The target is a leucine-rich repeat domain, L domain-containing protein from Medicago truncatula.

Target sequence: MMMMRRSINCFCRFVDTCMLSPCARNQPIKIFGLKCRPRIYDVNLQKSLHAWVEAAKQRYVEEFNLIAHYTRLNPIIFTSQTLFVLKLEWLHVENYNFYVDLPSLKILGLKYVCCENQNDFIKLLNACPILQDLHIFYPRYSRLLKYDAHF

Starting binder sequence: SMKLKIIAKKLPGGLVERLEILTLVDDNDPDKFFGEVVVQSMPIPEGVDLPDDYVEEREVTEEELLQ

Co-folded model of the target and the binder:
Amino acid sequence: MMMMRRSINCFCRFVDTCMLSPCARNQPIKIFGLKCRPRIYDVNLQKSLHAWVEAAKQRYVEEFNLIAHYTRLNPIIFTSQTLFVLKLEWLHVENYNFYVDLPSLKILGLKYVCCENQNDFIKLLNACPILQDLHIFYPRYSRLLKYDAHF
Amino acid sequence: SMKLKIIAKKLPGGLVERLEILTLVDDNDPDKFFGEVVVQSMPIPEGVDLPDDYVEEREVTEEELLQ
């Protein structure tokens, strides 16, 4: 059964057009949201996601929402001068050279999000000087979540 | 199936914010794969006179999306 594979490829081409086309890349955007539930790790989806995150940042995104099962997030979005809302779910943030600078961020949501180093989470909180809302959820049954935080 | 939803909101000064939502659902098994992307542009002038709360929703094909 291959019908879902064609549909996933078509979905990714649509997002490529919206985010990466020559006409689109120079247009500021306000909101980028992506919810994606592949059954397993998909290297092509992972490459596309990286490109879409880069494009959103380059286009001065203000609200970034990402729910992306079985994916890893390069932390380039964590150095954004314009980002106002950041919500991440069901993903792993990679990179041990993690730089964070989020001077405009007011709303931060992390649900089922893992970091390689627990200190990276502390760095994230310290980089958000005007943060108003913080929502963090870590289910105790997940072996990828190593901390319990309430804010 | 793929469904495109477009919402246009009129702003002062003749500007329009467009919100586009593309949703992909497996018709045979909705829990197998789900993809949704939402993109909202910054306000731009719109050459078409729209109602204050314009909403469009339809199923789409690959050919239509790549235009």

Nothing here is measured: all structures and effects on binding are computed predictions.

## Round 1

Q: Binder F34 lies against target R37, sharing a backbone hydrogen bond. Would F to M at position 34 give a stronger or weaker binder?

A: Stronger, as predicted, so this becomes the baseline. M34 keeps both contacts. The gain may arise elsewhere, as binder D26 and D29 now hydrogen-bond to target S7, and binder D31 forms a salt bridge with target R6.

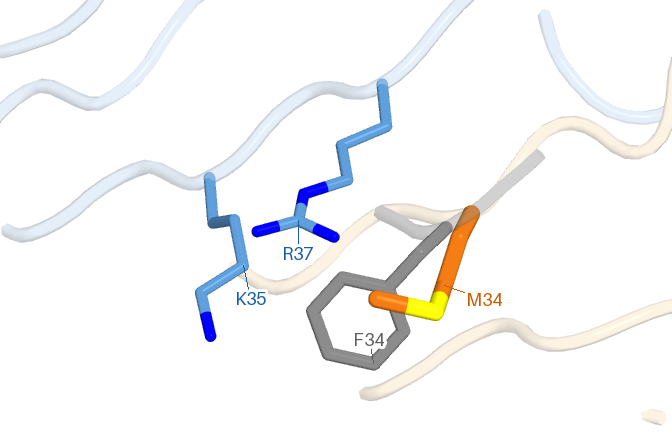
F to M at position 34, with the old side chain gray, the new one orange, and target K35 and R37 blue. Dashes in these pictures mark polar contacts in a single prediction; some don't hold up in repeat predictions, and the text doesn't count them.

## Round 2

Q: Binder V37 nestles among target F11, F14, V15, F32 and L34, while binder G35 and S41 make only glancing contact. What would you expect from G to E at position 35, V to M at 37 and S to I at 41?

A: Expect much weaker binding. No reliable pose emerges, so contacts cannot explain the loss.

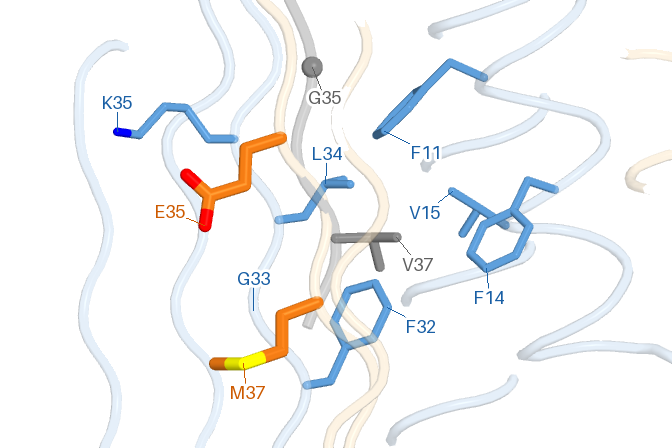
V to M at position 37 and G to E at 35, overlaid on the baseline pose near target F11, F14 and K35.

## Round 3

Q: Binder L22 touches target F14, and binder F33 touches target S7, I8, F11 and C36 through P38. If you ordered L to A at position 22 with F to S at 33, would it bind better or worse?

A: Worse; predicted binding drops. A22 still reaches target F14, but S33 offers only a hydrogen bond to target R37. Lost hydrophobic bulk at either position may be responsible.

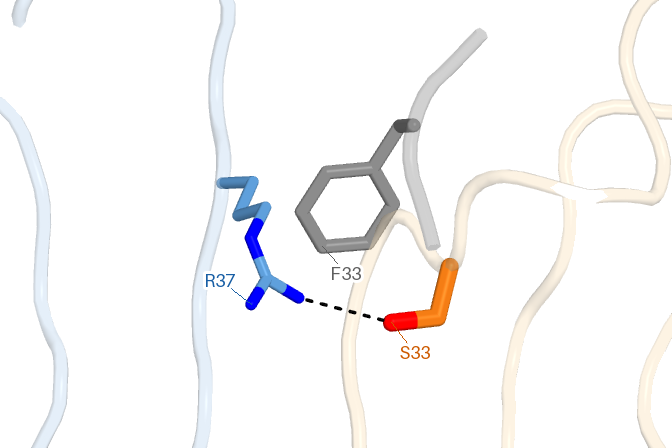
F to S at position 33 near target R37, with the old binder overlaid on the new pose.

## Round 4

Q: Binder G35 grazes target F11 and K35. Would G to E at position 35 alone improve the binder?

A: Probably not; the prediction is far worse, with no dependable pose. In this strand alignment, there may be little room for a charged side chain beside target F11.

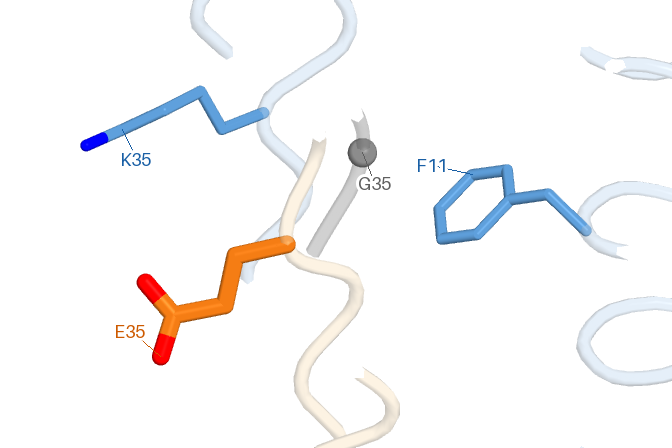
G to E at position 35, overlaid on the baseline pose near target F11 and K35.

## Round 5

Q: Binder L4 and L65 touch target F14, and binder S41 skims target P28 through K30. How do L to F at position 4, S to G at 41 and L to I at 65 compare with the baseline?

A: The variant is predicted to fall far short. F4 and I65 still meet target F14, and I65 adds target C10, but G41 has no lasting contact. The polar links gained in round 1 vanish, though no single substitution can be blamed.

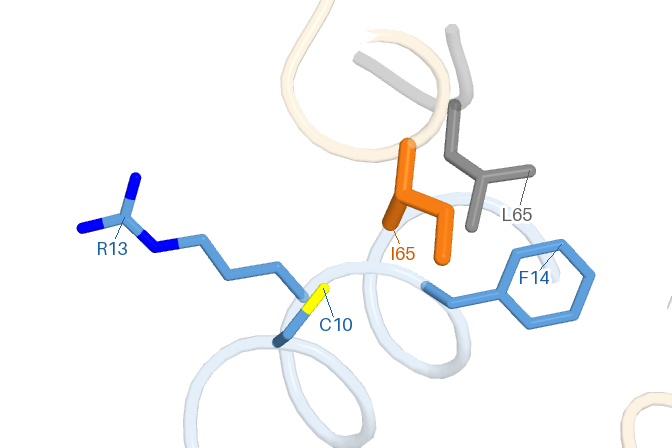
L to I at position 65, with target C10, R13 and F14.

## Round 6

Q: Binder V37 sits in the hydrophobic patch around target F11, binder V38 pairs with the backbone of target G33, and binder L65 touches target F14. What is the outcome of V to T at position 37, V to M at 38 and L to K at 65?

A: No meaningful shift is predicted, and the baseline stays. T37 retains target F11 and V15, M38 keeps the backbone bond, and K65 brushes target R5 and R13. New packing by binder M2, L22 and V39 may offset the losses.

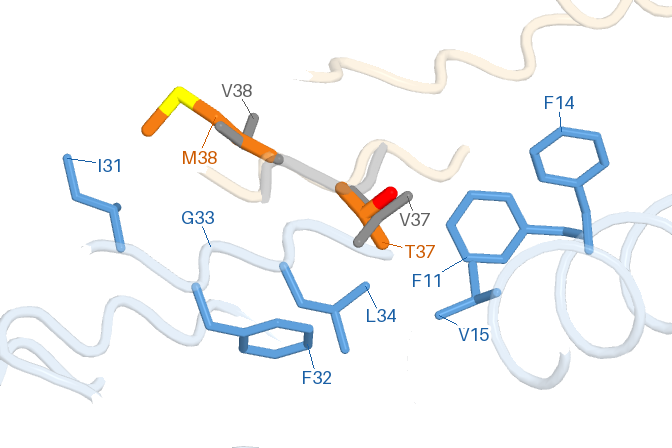
V to T at position 37 and V to M at 38, with target F11, V15 and G33.

## Round 7

Q: Binder G35 lightly contacts target F11 and K35, and binder E36 bonds to the backbone of target K35. Would G to E at position 35 with E to F at 36 give a stronger or weaker binder?

A: Stronger, in the model, and both are carried forward. The pose shifts: E35 takes over the backbone bond to target K35 and adds a salt bridge to it, while F36 settles among target F11, F14, V15, C18, M19 and F32.

The binder strand appears to slide by one residue. Since strand side chains alternate faces, this can bury the ring while glutamate meets lysine, probably explaining why E35 fits here but not alone.

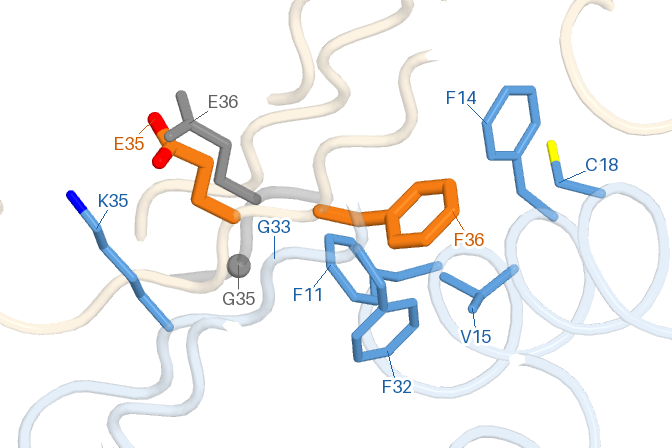
E to F at position 36 and G to E at 35, with target F11, F14, F32 and K35.

## Round 8

Q: Binder loop residue D26 rests against target M4. What would you expect from D to N at position 26?

A: Expect roughly unchanged binding, so D26 stays. N26 makes the same contact, suggesting the charge matters little.

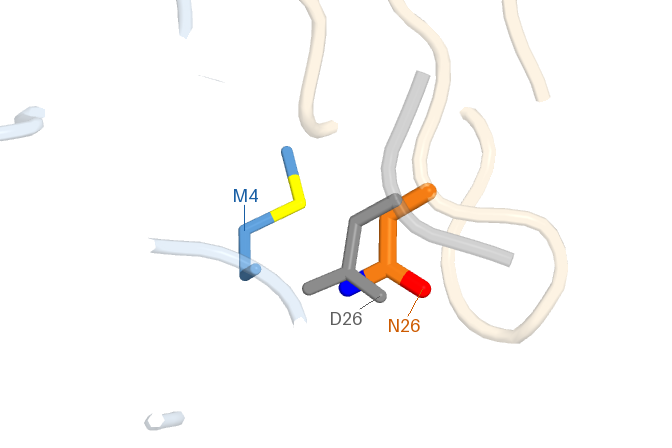
D to N at position 26, with target M4.

## Round 9

Q: Binder F36 fills the hydrophobic patch, binder S41 hydrogen-bonds to target K30, and binder E63 has no stable contact. If you ordered F to D at position 36, S to W at 41 and E to M at 63, would binding be better or worse?

A: Far worse, by prediction, with no trustworthy pose. Putting a charge in the hydrophobic patch is a plausible cause, though the other substitutions may contribute.

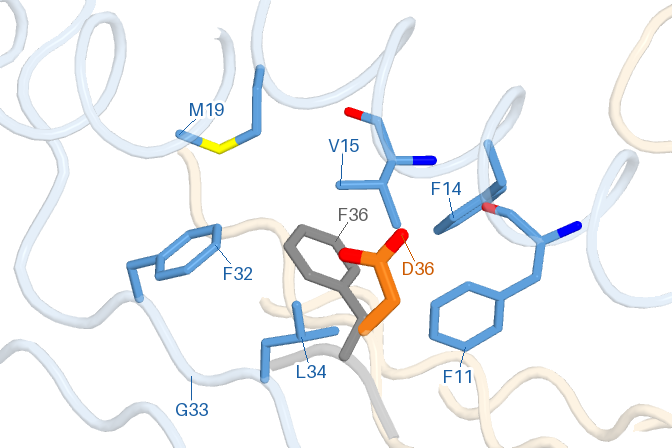
F to D at position 36, overlaid on the baseline pose near target F11, F14, M19 and F32.

## Round 10

Q: Binder E20 grazes target C18. On the binder helix, E62 engages target R6, S7 and C10, and L66 touches target C10 and R13. Would E to L at position 20, E to D at 62 and L to I at 66 help?

A: Probably not; predicted binding is unchanged, and the baseline stays. L20 reaches target F14, the shorter D62 keeps only target C10, and I66 scarcely reaches target R13. Gains and losses may cancel.

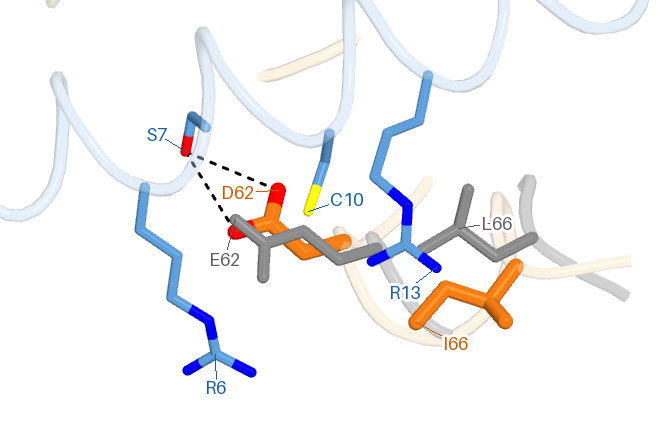
E to D at position 62 and L to I at 66, with target R6, S7, C10 and R13.

## Round 11

Q: Binder L24 touches target M4, S7, I8 and F11, and binder K32 touches target I40. How do L to M at position 24 and K to E at 32 compare with the baseline?

A: They are predicted to match it and are not kept. M24 preserves leucine's contacts. E32 meets target P38 and forms a salt bridge and hydrogen bond with target R39, perhaps worth little in a loop where water competes.

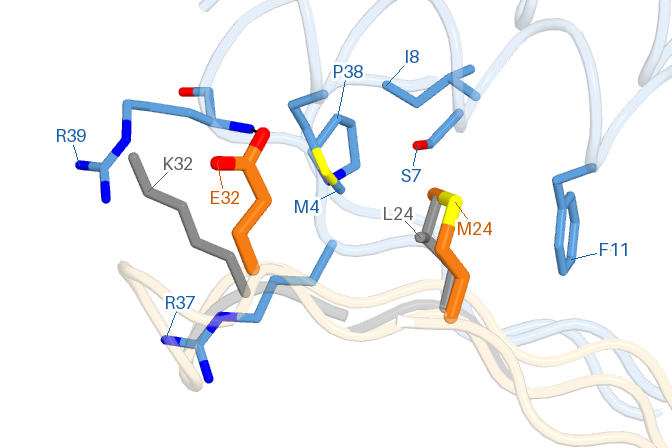
K to E at position 32 and L to M at 24, with target M4, F11, P38 and R39.

## Round 12

Q: Binder F36 occupies the hydrophobic patch, and binder V39 pairs with the backbone of target K30 and I31. What is the outcome of F to E at position 36 with V to E at 39?

A: A large predicted reduction. In a different pose, E36 forms a salt bridge with target R59, and E39 with target K30. These apparently cannot replace the buried ring and the backbone bonds at 39.

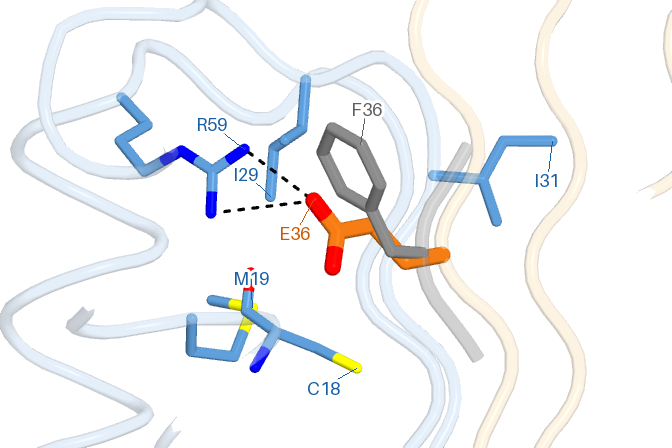
F to E at position 36 near target C18, I29 and R59, with the old binder overlaid on the new pose.

## Round 13

Q: Binder D31 skims target R37 and P38. Binder F33 shares a backbone bond with target R37, as binder V39 does with target K30 and I31. Would D to Y at position 31, F to Q at 33 and V to Y at 39 strengthen or weaken binding?

A: Neither; the prediction is comparable, and the baseline holds. Y31 leans on target R37, possibly compensating as Q33 loosens. Y39 keeps valine's contacts, consistent with a role played mainly by the backbone.

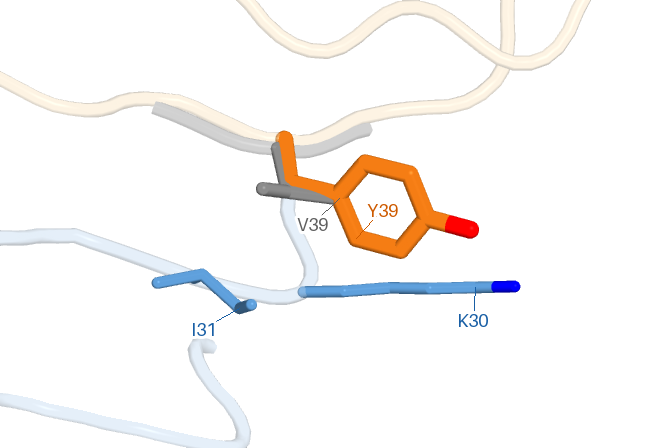
V to Y at position 39, with target K30 and I31.

## Round 14

Q: Binder E17 and E62 form salt bridges with target K30 and R6 respectively, and binder L66 touches target C10 and R13. What would you expect from E to K at position 17, E to Y at 62 and L to F at 66?

A: Expect weaker binding. K17 loses contact, Y62 touches target R6 and C10 without polar bonds, and F66 keeps leucine's partners. Since round 10 tolerates losing the salt bridge at 62, charge reversal near target K30 is the likelier cause, though it is not isolated.

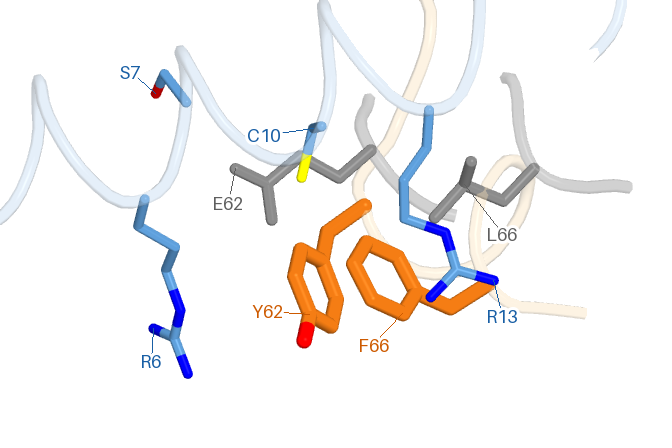
E to Y at position 62 and L to F at 66, with target R6, S7, C10 and R13.

## Round 15

Q: Binder D31 brushes target R37 and P38, while binder E35 holds target K35 by backbone bond and salt bridge. If you ordered D to G at position 31 with E to P at 35, would it bind better or worse?

A: Worse; predicted binding drops sharply. G31 has no lasting contact, P35 keeps a backbone bond without the salt bridge, and binder F33 loses target K35 and R37. Proline, rigid and lacking an amide hydrogen, probably distorts the strand, and glycine may loosen the loop.

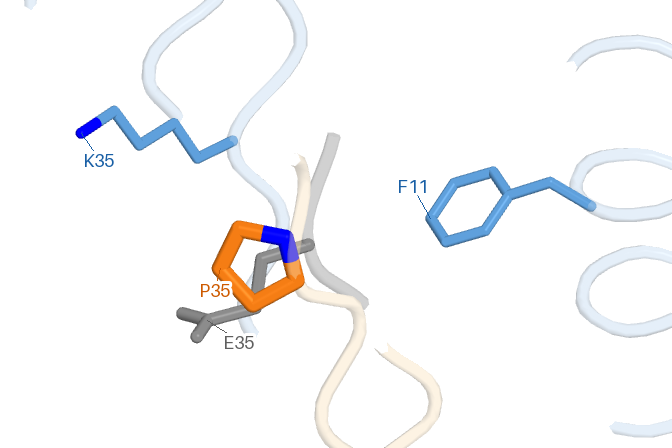
E to P at position 35, with target F11 and K35.

## Round 16

Q: Binder F33 lies against target K35 and R37, bonding to the latter's backbone. Would F to I at position 33 improve the binder?

A: Probably not; modelled binding looks unchanged, and F33 stays. I33 keeps only the backbone bond, suggesting the ring is dispensable in the shifted pose.

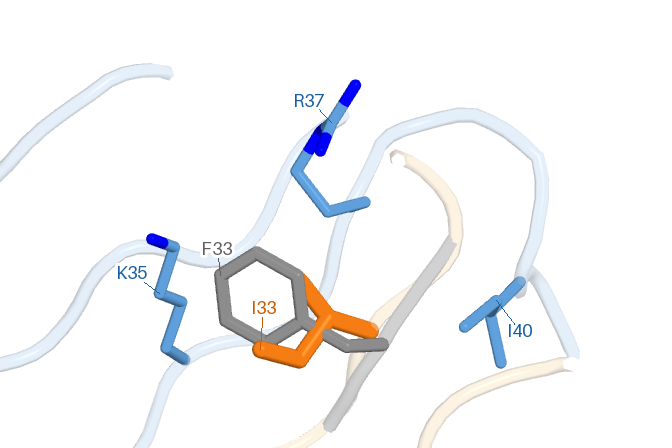
F to I at position 33, with target K35, R37 and I40.

## Round 17

Q: Binder A8 has no persistent contact, binder K32 touches target I40, and binder V37 bonds to the backbone of target G33. How do A to K at position 8, K to F at 32 and V to M at 37 compare with the baseline?

A: They are predicted to outperform it, and all are carried forward. K8 still lacks a regular partner, and M37 keeps the backbone bond. Binder F32 now covers target M4, I8 and P38. This nonpolar packing could explain the gain, but no variant tests it alone.

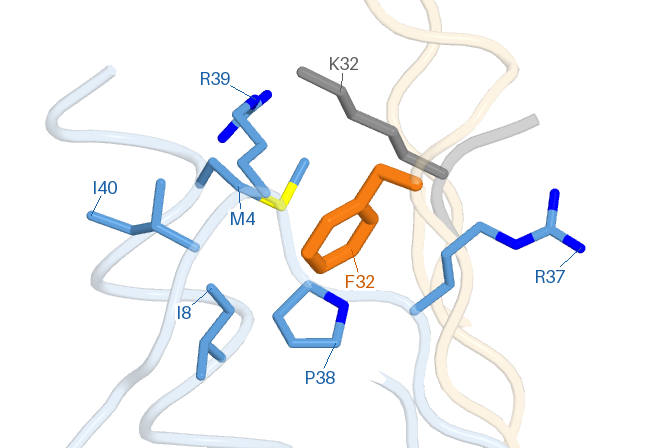
K to F at position 32, with target M4, I8 and P38.

## Round 18

Q: Binder L22 touches target F11 and F14, binder E35 pairs with the backbone of target K35, and binder F36 fills the hydrophobic patch. What is the outcome of L to V at position 22, E to D at 35 and F to Y at 36?

A: No meaningful shift is predicted, so the baseline stands. V22 adds target V15, D35 keeps the backbone bond, and Y36 retains the patch except target F14. Similar chemistry probably preserves each role.

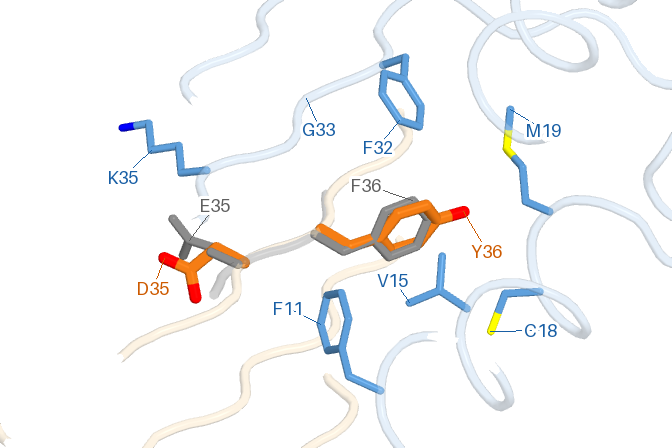
F to Y at position 36 and E to D at 35, with target F11, M19, F32 and K35.

## Round 19

Q: Binder F36 contacts target F11, F14, V15, C18, M19 and F32. Would F to W at position 36 give a stronger or weaker binder?

A: Neither; predicted binding is comparable, and F36 stays. W36 keeps all those partners but target F14. The patch seems to accept a larger ring without rewarding it.

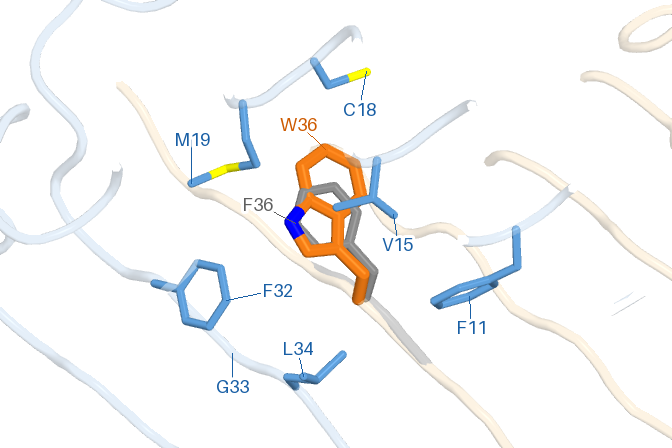
F to W at position 36, with target F11, V15, C18, M19 and F32.

## What the predictions favor

The best design comes from round 17 and includes the substitutions from rounds 1 and 7. It is predicted to bind far better than the start, with a confidently modelled interface.

Final sequence: SMKLKIIKKKLPGGLVERLEILTLVDDNDPDFFMEFMVVQSMPIPEGVDLPDDYVEEREVTEEELLQ

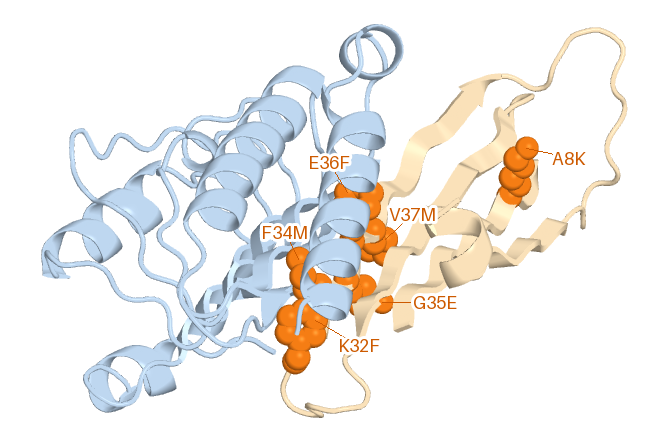
The final complex, with the target pale blue, the binder pale orange and side chains that differ from the start as orange spheres.

The predictions favor a binder strand paired with the target's, with binder positions 33, 35, 37 and 39 bonding to the backbone of target R37, K35, G33 and K30/I31 respectively. Side chains at 33, 37 and 39 can vary, while either E or D suits 35.

Binder position 36 calls for an aromatic ring (F, Y or W) in the hydrophobic patch between the target's helix and strand. Nonpolar binder residues at 2, 4, 22, 24 and 34 extend the packing along that helix, and binder F32 covers target M4, I8 and P38. An acid at binder position 17, facing target K30, appears worth keeping.

The predictions argue against an acid at 36 in the shifted pose, proline at 35, and glutamate at 35 without the neighboring ring. They favor preserving hydrophobic packing and backbone pairing over trading either for new salt bridges.